Reading a nanobody interface on a DUF3343 domain-containing protein

Let us start with an aspartate. It sits near the end of a helix on our target, a DUF3343 domain-containing protein from Oscillospiraceae, and in the starting model it faces a cluster of small hydroxyl side chains from the binder. Around it the surface is mostly nonpolar, so the site poses two problems at once: what to offer a negative charge, and what to offer the greasy ground beside it.

The structures and the outcomes alike are computed: every claim about binding is read from predicted models, and nothing has been measured. The binder is a nanobody, and each chain is numbered sequentially from its first residue.

The target: MNTTAVSMPSVTLAIKAKRMFNEQGFTCTVKRAANVSENGCTHMIVVNGAPEIVIAFLDKYNIAYGKLLGGAMPQ

The starting nanobody: QVQLVESGGGLVQPGGSLRLSCAASGFTIGNYLVAWFRQAPGKEREGVSWLSSTTGIPTYVDSVKDRFTISRHNANNTVYLQMNMLKPEDTAIYYCAASDVSKLTSGRSPFAYWGQGTQVTVSS

Computed backbone of the complex, before any changes:
């Protein structure tokens, strides 16, 4: 059982990714990562899939993403 | 006939560097999502780095970030993994794998093409 967190450049892209993953049968949640060091929002997705699967689907659907994030993320 | 062949593994001291090569034949590597996986003795195989087929943007797991660099040279149909600041815990068989993401479906592994692996040993 793998859970993968990926940072997203915008909330719009995070929501697009969530819709795509849900359509593929994954559980995908959009969260704000943290706002400690900046006045804006940083968004991420958390997907119930191994990193290689999550990255492959983002690549297939040409959804821009940031970085793989480790472990559980705070709300 | 589709083939991936890894090379460049070997024995190196901690802090050293190696460059792994993944040469593709029978297909154009630049059209595929390419990844490096590794498997240490007694552990499950894990992905360590990916290179996007569409953007060329690399992705790394935290344990190798800032030490490993994945790159692609389309002229020789080869993907590389530059491994710097090697640690004993990097010891593993390293595999190159490729995915035609256009054929990706849920419920099966995205990587259909695999090399045979190259051994990396980091030891004093």
């Amino acid at each position: 059982m793998n859970t993968t967190a990926v940072s997203m450049p915008s909330v719009t892209l995070a929501i697009k990714a969530k819709r795509m993953f849900n359509e593929q049968g994954f559980t995908c949640t959009v969260k704000r990562a943290a706002n400690v060091s900046e006045n804006g929002c940083t968004h991420m997705i958390v997907v119930n899939g191994a990193p290689e699967i999550v990255i492959a689907f983002l690549d297939k659907y040409n959804i821009a993403y940031g970085k793989l994030l480790g472990g559980a993320m705070p709300q | 006939q589709v083939q991936l062949v890894e090379s460049g593994g070997g024995l190196v001291q901690p802090g050293g560097s190696l460059r792994l090569s993944c040469a593709a034949s029978g297909f154009t590597i630049g059209n595929y999502l390419v990844a490096w996986f590794r498997q240490a003795p007694g552990k499950e195989r894990e992905g360590v780095s990916w290179l996007s087929s569409t953007t060329g943007i690399p992705t790394y797991v935290d344990s190798v970030k800032d030490r490993f660099t994945i790159s692609r040279h389309n002229a020789n149909n080869t993907v590389y993994l530059q491994m710097n600041m090697l640690k004993p815990e990097d010891t593993a068989i390293y595999y190159c794998a490729a995915s035609d993401v256009s054929k990706l479906t849920s419920g099966r592994s995205p990587f259909a093409y695999w090399g045979q692996g190259t051994q990396v040993t980091v030891s004093s």

The aspartate is the target's Asp59. In the starting model, the binder's Ser52, Ser53 and Thr54, all in CDR2, hydrogen-bond to it. Trp50 covers target residues Pro51, Glu52, Ile55 and Leu68, while Thr59 reaches Tyr65 and Leu68. From CDR3, Leu104 rests against Ala56, Phe57 and Lys60, Val101 lies close by, and Pro110 touches Ile53 and Ala56. One framework residue, Lys65, sits near the target's Lys67, a pairing of like charges. This design is our first baseline, and each mutant is compared with the baseline of its moment.

The first mutant is p.Ser52His/p.Ser106Gln. In the baseline, Ser52 hydrogen-bonds to target Asp59, and the Ser106 side chain bonds to the backbone of target Gln24. The mutant is predicted to bind more weakly, so the baseline stays. The model gives no dependable placement for either new side chain; perhaps the larger groups fit less easily where serine was small.

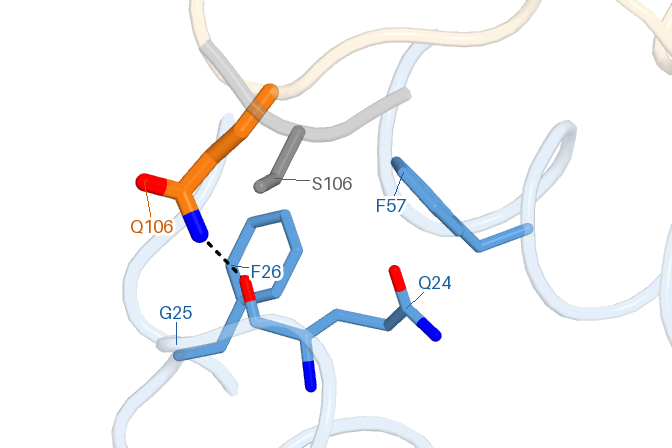
The mutation p.Ser106Gln near target residues Gln24, Gly25, Phe26 and Phe57, with the old side chain gray, the new one orange and the target blue. Only one of the repeated predictions is pictured each time, with dashes for its possible hydrogen bonds; the text counts only contacts that most of the models share.

Next comes p.Ser53Ala/p.Ile57Val/p.Pro110Phe. Ser53 bonds to Asp59 through both backbone and side chain, Ile57 has no steady contact, and Pro110 touches target Ile53 and Ala56. This combination is computed to be unfavorable, and the baseline is unchanged. Without a trustworthy pose, the contacts cannot say which mutation matters.

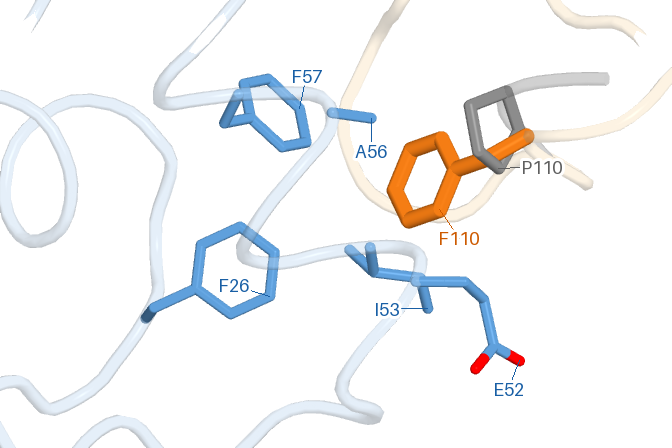
The mutation p.Pro110Phe near target residues Phe26, Glu52, Ile53, Ala56 and Phe57.

The third mutant is p.Ser53Ala/p.Thr55Leu. Ser53 is the double bonder we have just met; Thr55, also in CDR2, makes no steady contact. The pair is predicted to bind more tightly and becomes the new baseline. Ala53 keeps its backbone bond to Asp59, and Leu55 now lies against target Asn62 and Ala64. Nearby, Ser52 trades its hydrogen bond to Asp59 for simple contact, Thr54 adds a backbone bond there, and Ile57 reaches Tyr65. A likely reason is that leucine offers nonpolar surface where threonine offered little, though the two mutations are not separated.

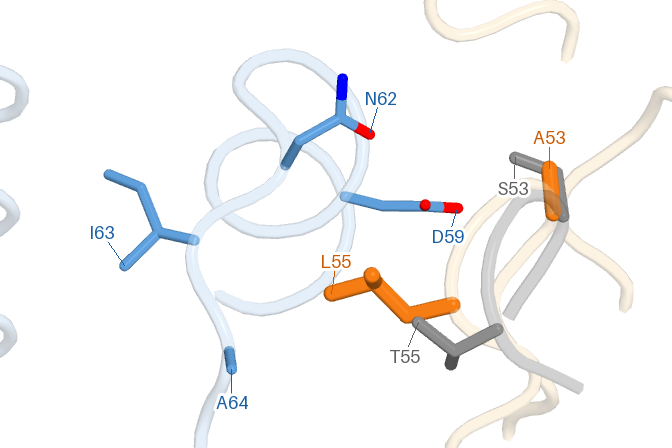
The mutations p.Ser53Ala and p.Thr55Leu near target residues Asp59, Asn62, Ile63 and Ala64.

Now p.Ser52Lys/p.Val101Asp/p.Ser102Trp. Ser52 touches Asp59; Val101 touches target Ala56, Asp59 and Lys60; Ser102 only grazes Lys60. The mutant is predicted to bind far more weakly, and the baseline holds. No new pose can be relied on. One plausible cost is the acid at position 101, which puts a negative charge where a nonpolar side chain had met Ala56 and Asp59.

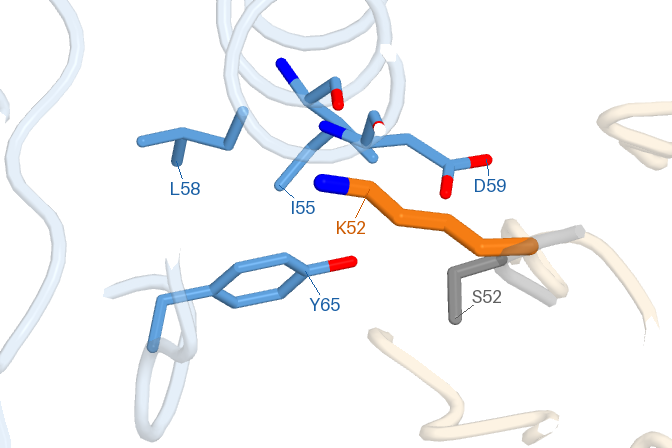
The mutation p.Ser52Lys, laid onto the earlier design's pose, near target residues Ile55, Leu58, Asp59 and Tyr65.

The next mutant, p.Ala53Ser/p.Thr54Ser/p.Leu55Thr, stays within CDR2. Ala53 has its backbone bond to Asp59, Thr54 bonds to Asp59 and Asn62, and Leu55 covers Asn62 and Ala64. The computed result is unfavorable, so the baseline remains. Ser53 regains a side-chain bond to Asp59, Ser52 bonds there too, and Ser54 keeps its side-chain bonds but not its backbone one. Thr55, however, loses steady contact, and Ile57 leaves Tyr65. The extra polar bonds may not repay the lost nonpolar contact.

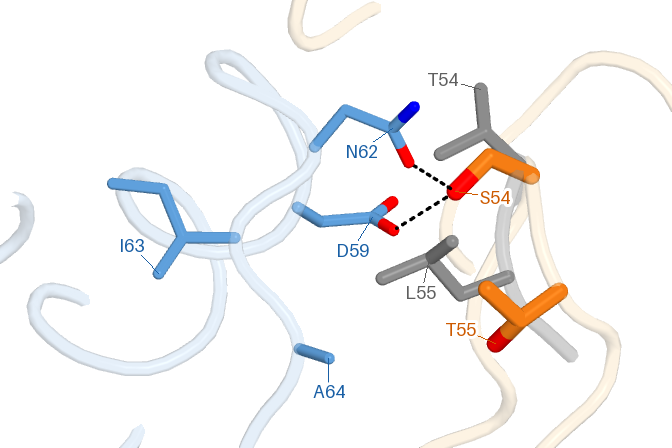
The mutations p.Thr54Ser and p.Leu55Thr near target residues Asp59, Asn62, Ile63 and Ala64.

Move to CDR3 for p.Ser106Val/p.Ser109Asn. The Ser106 side chain bonds to the backbone of Gln24 and touches target Phe26; Ser109 has no steady contact. This mutant is predicted to bind more tightly, and it replaces the baseline. Val106 gives up the hydrogen bond and settles against Gln24 and Phe57, while Asn109 still touches nothing steadily. Valine probably suits the aromatic Phe57 because both are nonpolar, but the share owed to Asn109 is unknown.

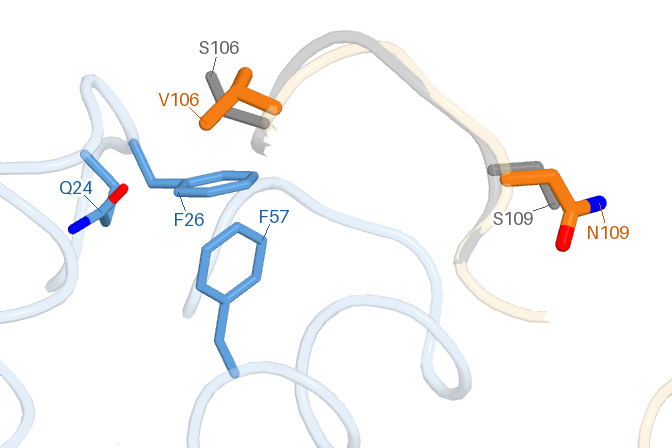
The mutations p.Ser106Val and p.Ser109Asn near target residues Gln24, Phe26 and Phe57.

On that background comes p.Thr54Leu/p.Pro110Phe. Thr54 hydrogen-bonds to Asp59 and Asn62, and Pro110 touches Ile53 and Ala56. The mutant is predicted to bind far more weakly; the baseline does not move. Its pose is too uncertain to assign new contacts. Leucine cannot make the side-chain hydrogen bonds of threonine, which may contribute.

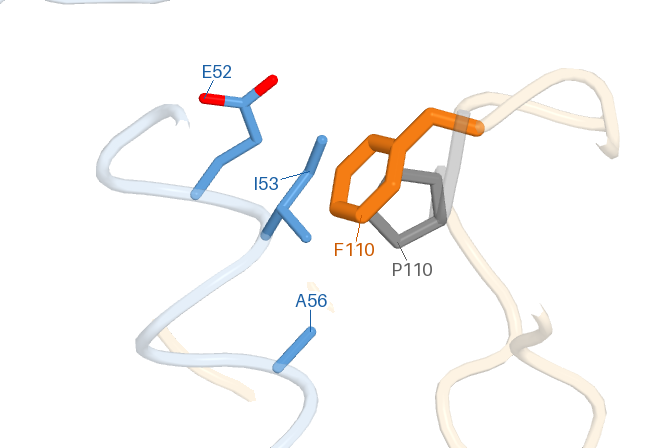
The mutation p.Pro110Phe near target residues Glu52, Ile53 and Ala56.

A related mutant adds a third mutation: p.Thr54Leu/p.Leu104Ile/p.Pro110Phe. Leu104 covers Ala56, Phe57 and Lys60 and makes a backbone bond to Lys60; the other two positions are as just described. The combination is computed to be highly unfavorable, leaving the baseline in place. Again the pose is unreliable, and the contacts offer no explanation.

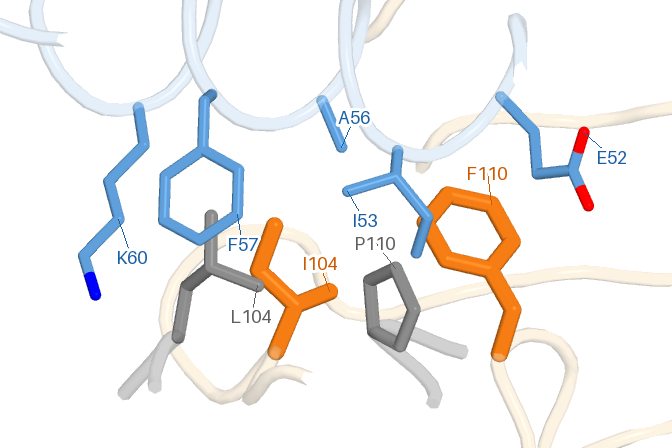
The mutations p.Leu104Ile and p.Pro110Phe near target residues Glu52, Ile53, Ala56, Phe57 and Lys60.

Here is the same set without the CDR2 mutation: p.Leu104Ile/p.Pro110Phe. Both old residues meet Ala56, with Leu104 extending to Phe57 and Lys60 and Pro110 to Ile53. Predicted binding is far weaker, and the baseline is kept. So p.Thr54Leu is not needed for a large loss, but with no firm pose the two CDR3 mutations cannot be told apart.

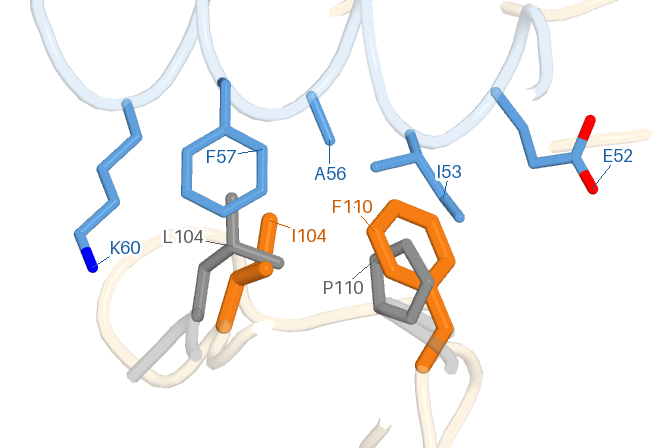
The mutations p.Leu104Ile and p.Pro110Phe, without p.Thr54Leu, near target residues Glu52, Ile53, Ala56, Phe57 and Lys60.

Consider p.Leu33Tyr/p.Ser52Asp. Leu33, in CDR1, lies on target Ile55 and Ala56, and Ser52 touches Asp59. This mutant is predicted to bind far more weakly, so the baseline carries on. The new side chains have no settled placement. Still, an aspartate at 52 would bring a second negative charge toward Asp59, and repulsion is a reasonable suspicion.

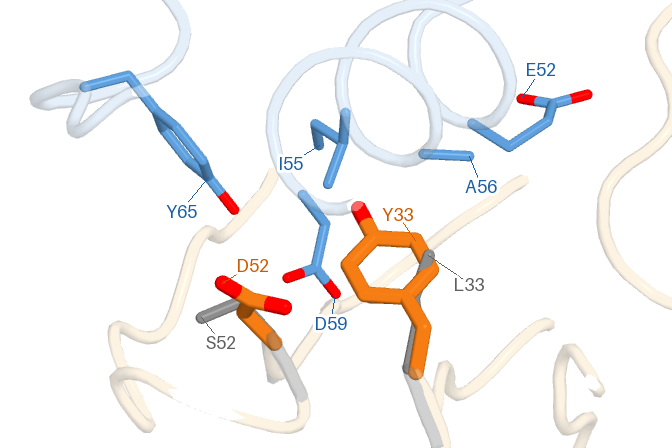
The mutations p.Leu33Tyr and p.Ser52Asp, laid onto the earlier design's pose, near target residues Glu52, Ile55, Ala56, Asp59 and Tyr65.

The next mutant is p.Ile29Ser/p.Pro110Phe. Ile29, in CDR1, makes no steady contact, while Pro110 touches Ile53 and Ala56. It is computed to be highly unfavorable, and the baseline survives. This time there is a pose to read: Phe110 touches Glu52 as well as Ile53 and Ala56, but the whole binder shifts. Leu33 leaves Ala56 for Glu52, Phe37 leaves Glu52 for Pro74, Trp50 gains Met73, and Ser52 loses Asp59. The bulk of phenylalanine may drive the shift, although Ser29 could share in it.

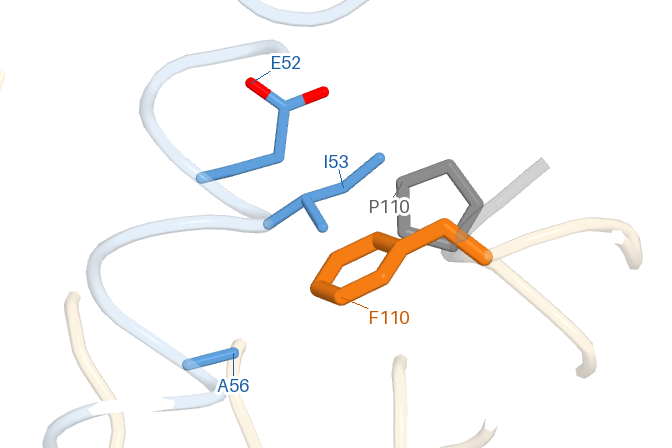
The mutation p.Pro110Phe, with the old binder laid onto the new pose, near target residues Glu52, Ile53 and Ala56.

Then p.Val101Leu/p.Ser102Gly. Val101 contacts Ala56, Asp59 and Lys60, and Ser102 grazes Lys60. The mutant is predicted to bind more weakly, and the baseline stays. Both new residues keep the old contacts, Val106 gains Phe26, and Pro110 gains Glu52. What disappears is the backbone bond from Leu104 to Lys60, which may account for some of the loss.

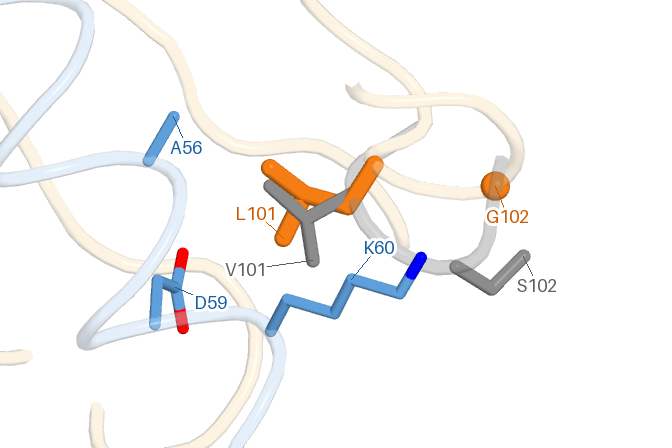
The mutations p.Val101Leu and p.Ser102Gly near target residues Ala56, Asp59 and Lys60.

Now p.Ile57Val/p.Leu104Pro. Ile57 touches Tyr65; Leu104 covers Ala56, Phe57 and Lys60 and has its backbone bond to Lys60. The result is computed to be highly unfavorable, and the baseline persists. No pose is dependable, but proline is smaller than leucine and lacks a backbone NH, so it is probably a poor substitute here.

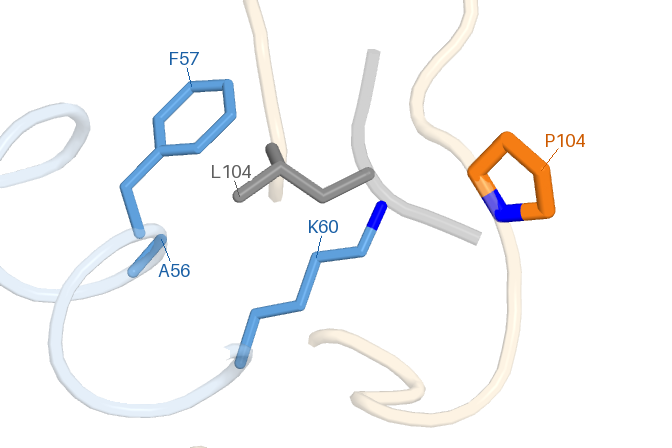
The mutation p.Leu104Pro, laid onto the earlier design's pose, near target residues Ala56, Phe57 and Lys60.

The mutant p.Leu55Thr/p.Val106Ser/p.Arg108Asp touches both loops. Leu55 covers Asn62 and Ala64, Val106 covers Gln24 and Phe57, and Arg108 has no steady contact. It is predicted to bind far more weakly, and the baseline is retained. Thr55 makes no steady contact, Ser106 only brushes Gln24 and Phe57, and Asp108 stays free. Ser52 gains a hydrogen bond to Asp59 in place of simple contact, while Ile57 leaves Tyr65. Loss of nonpolar surface is the likely theme.

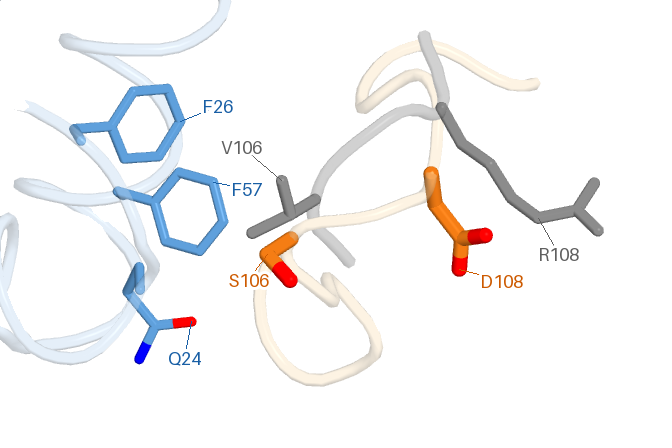
The mutations p.Val106Ser and p.Arg108Asp near target residues Gln24, Phe26 and Phe57.

Next is p.Leu33Phe/p.Ile57Leu/p.Leu104Phe. The old residues touch Ile55 and Ala56, Tyr65, and the Ala56, Phe57 and Lys60 group, respectively. Predicted binding is far weaker, so the baseline stands. Phe33 adds Asp59, Leu57 keeps Tyr65, and Phe104 keeps its backbone bond but swaps side-chain contact with Lys60 for Ile53. Meanwhile Trp50 loses Ile55, and Val106 trades Gln24 and Phe57 for Phe26. The larger aromatic rings may crowd their neighbors.

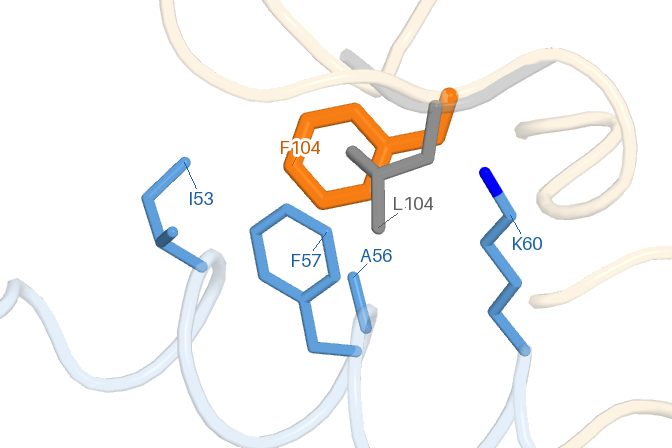
The mutation p.Leu104Phe near target residues Ile53, Ala56, Phe57 and Lys60.

Another mutant is p.Leu55Thr/p.Val106Ser/p.Asn109Ser. Leu55 and Val106 have the nonpolar contacts already described, and Asn109 has none that is steady. The mutant is computed to be highly unfavorable; the baseline remains. Ser106 recovers its side-chain bond to the Gln24 backbone but loses Phe57, and Thr55 just reaches Asn62. Ser52 again bonds to Asp59, and Ile57 leaves Tyr65. The regained polar bonds probably do not cover the nonpolar losses.

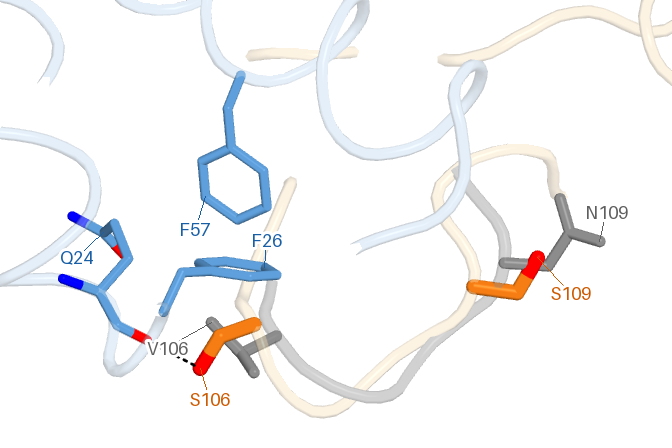
The mutations p.Val106Ser and p.Asn109Ser near target residues Gln24, Phe26 and Phe57.

Back in CDR2, we have p.Ser52Ala/p.Thr54Ile/p.Ile57Arg. Ser52 touches Asp59, Thr54 hydrogen-bonds to Asp59 and Asn62, and Ile57 touches Tyr65. This mutant is predicted to bind more tightly and becomes the baseline. Ala52 still touches Asp59. Ile54 makes a backbone bond to Asp59 and lies against Asp59, Lys60 and Asn62. The Arg57 side chain bonds to the backbone of Tyr65 and Gly66 while still touching Tyr65. Leu55 gains a backbone bond to Asp59 and contact with Ile63, losing Ala64; Val101 loses Asp59. Arginine's long polar side chain plausibly helps, but the three mutations arrive together.

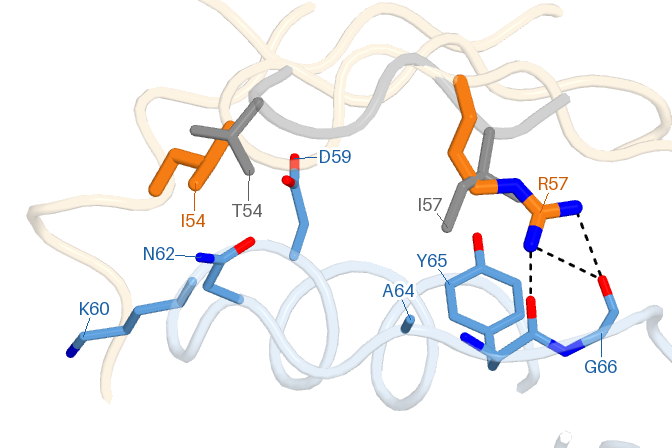
The mutations p.Thr54Ile and p.Ile57Arg near target residues Asp59, Lys60, Asn62, Ala64, Tyr65 and Gly66.

From there comes p.Ile54Leu/p.Arg57Ile/p.Leu104Ile. Ile54 and Arg57 have the contacts just listed, and Leu104 its usual group. The mutant is predicted to bind more weakly, so the baseline is not replaced. Ile104 keeps every contact of Leu104. Leu54 retains only the backbone bond to Asp59, Ile57 touches Tyr65 without hydrogen bonds, and Thr59 loses Tyr65 altogether. The missing polar bonds near Tyr65 are a likely part of the cost.

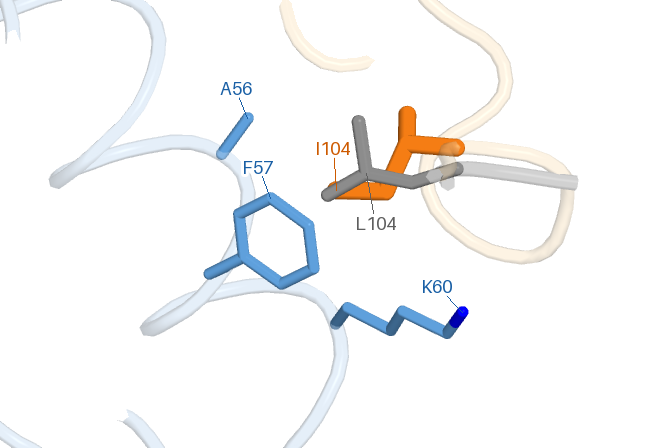
The mutation p.Leu104Ile near target residues Ala56, Phe57 and Lys60.

That closes the series, and the baseline carrying Ala52, Ile54 and Arg57 is the overall best. It also holds Ala53, Leu55, Val106 and Asn109 from earlier steps. It is predicted to bind far more tightly than the starting design, through an interface modelled with moderate confidence.

The final nanobody: QVQLVESGGGLVQPGGSLRLSCAASGFTIGNYLVAWFRQAPGKEREGVSWLAAILGRPTYVDSVKDRFTISRHNANNTVYLQMNMLKPEDTAIYYCAASDVSKLTVGRNPFAYWGQGTQVTVSS

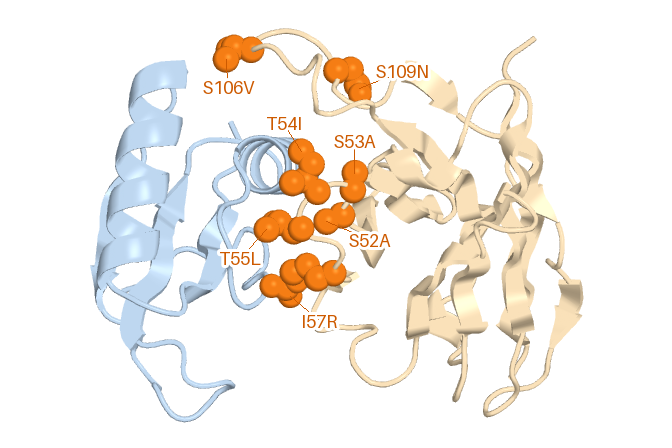
The whole final complex, with the target pale blue, the binder pale orange, and the side chains that differ from the start shown as orange spheres.

So what does this target want from a binder? Around Asp59, the predictions favor small residues at 52 and 53, with backbone bonds meeting the acid; histidine, lysine and aspartate at 52 all appear in weaker combinations. At 54, isoleucine belongs to the best design, while serine and leucine sit in weaker ones. Position 55 favors a nonpolar leucine facing the loop from Asn62 to Ala64, since every return to threonine accompanies a loss. Position 57 favors arginine, which can bond to the backbone at Tyr65 and Gly66.

In CDR3, the predictions favor valine at 106 beside Gln24 and Phe57, over serine or glutamine. They also favor keeping Leu33, Val101, Leu104 and Pro110 against the nonpolar helix face around Ala56. Phenylalanine at 110 is best avoided: it appears only in losing combinations, though never alone. Most of these lessons come from mutations made together, so each is a lead rather than a proof. The neighboring lysines, Lys65 on the binder and Lys67 on the target, remain untested.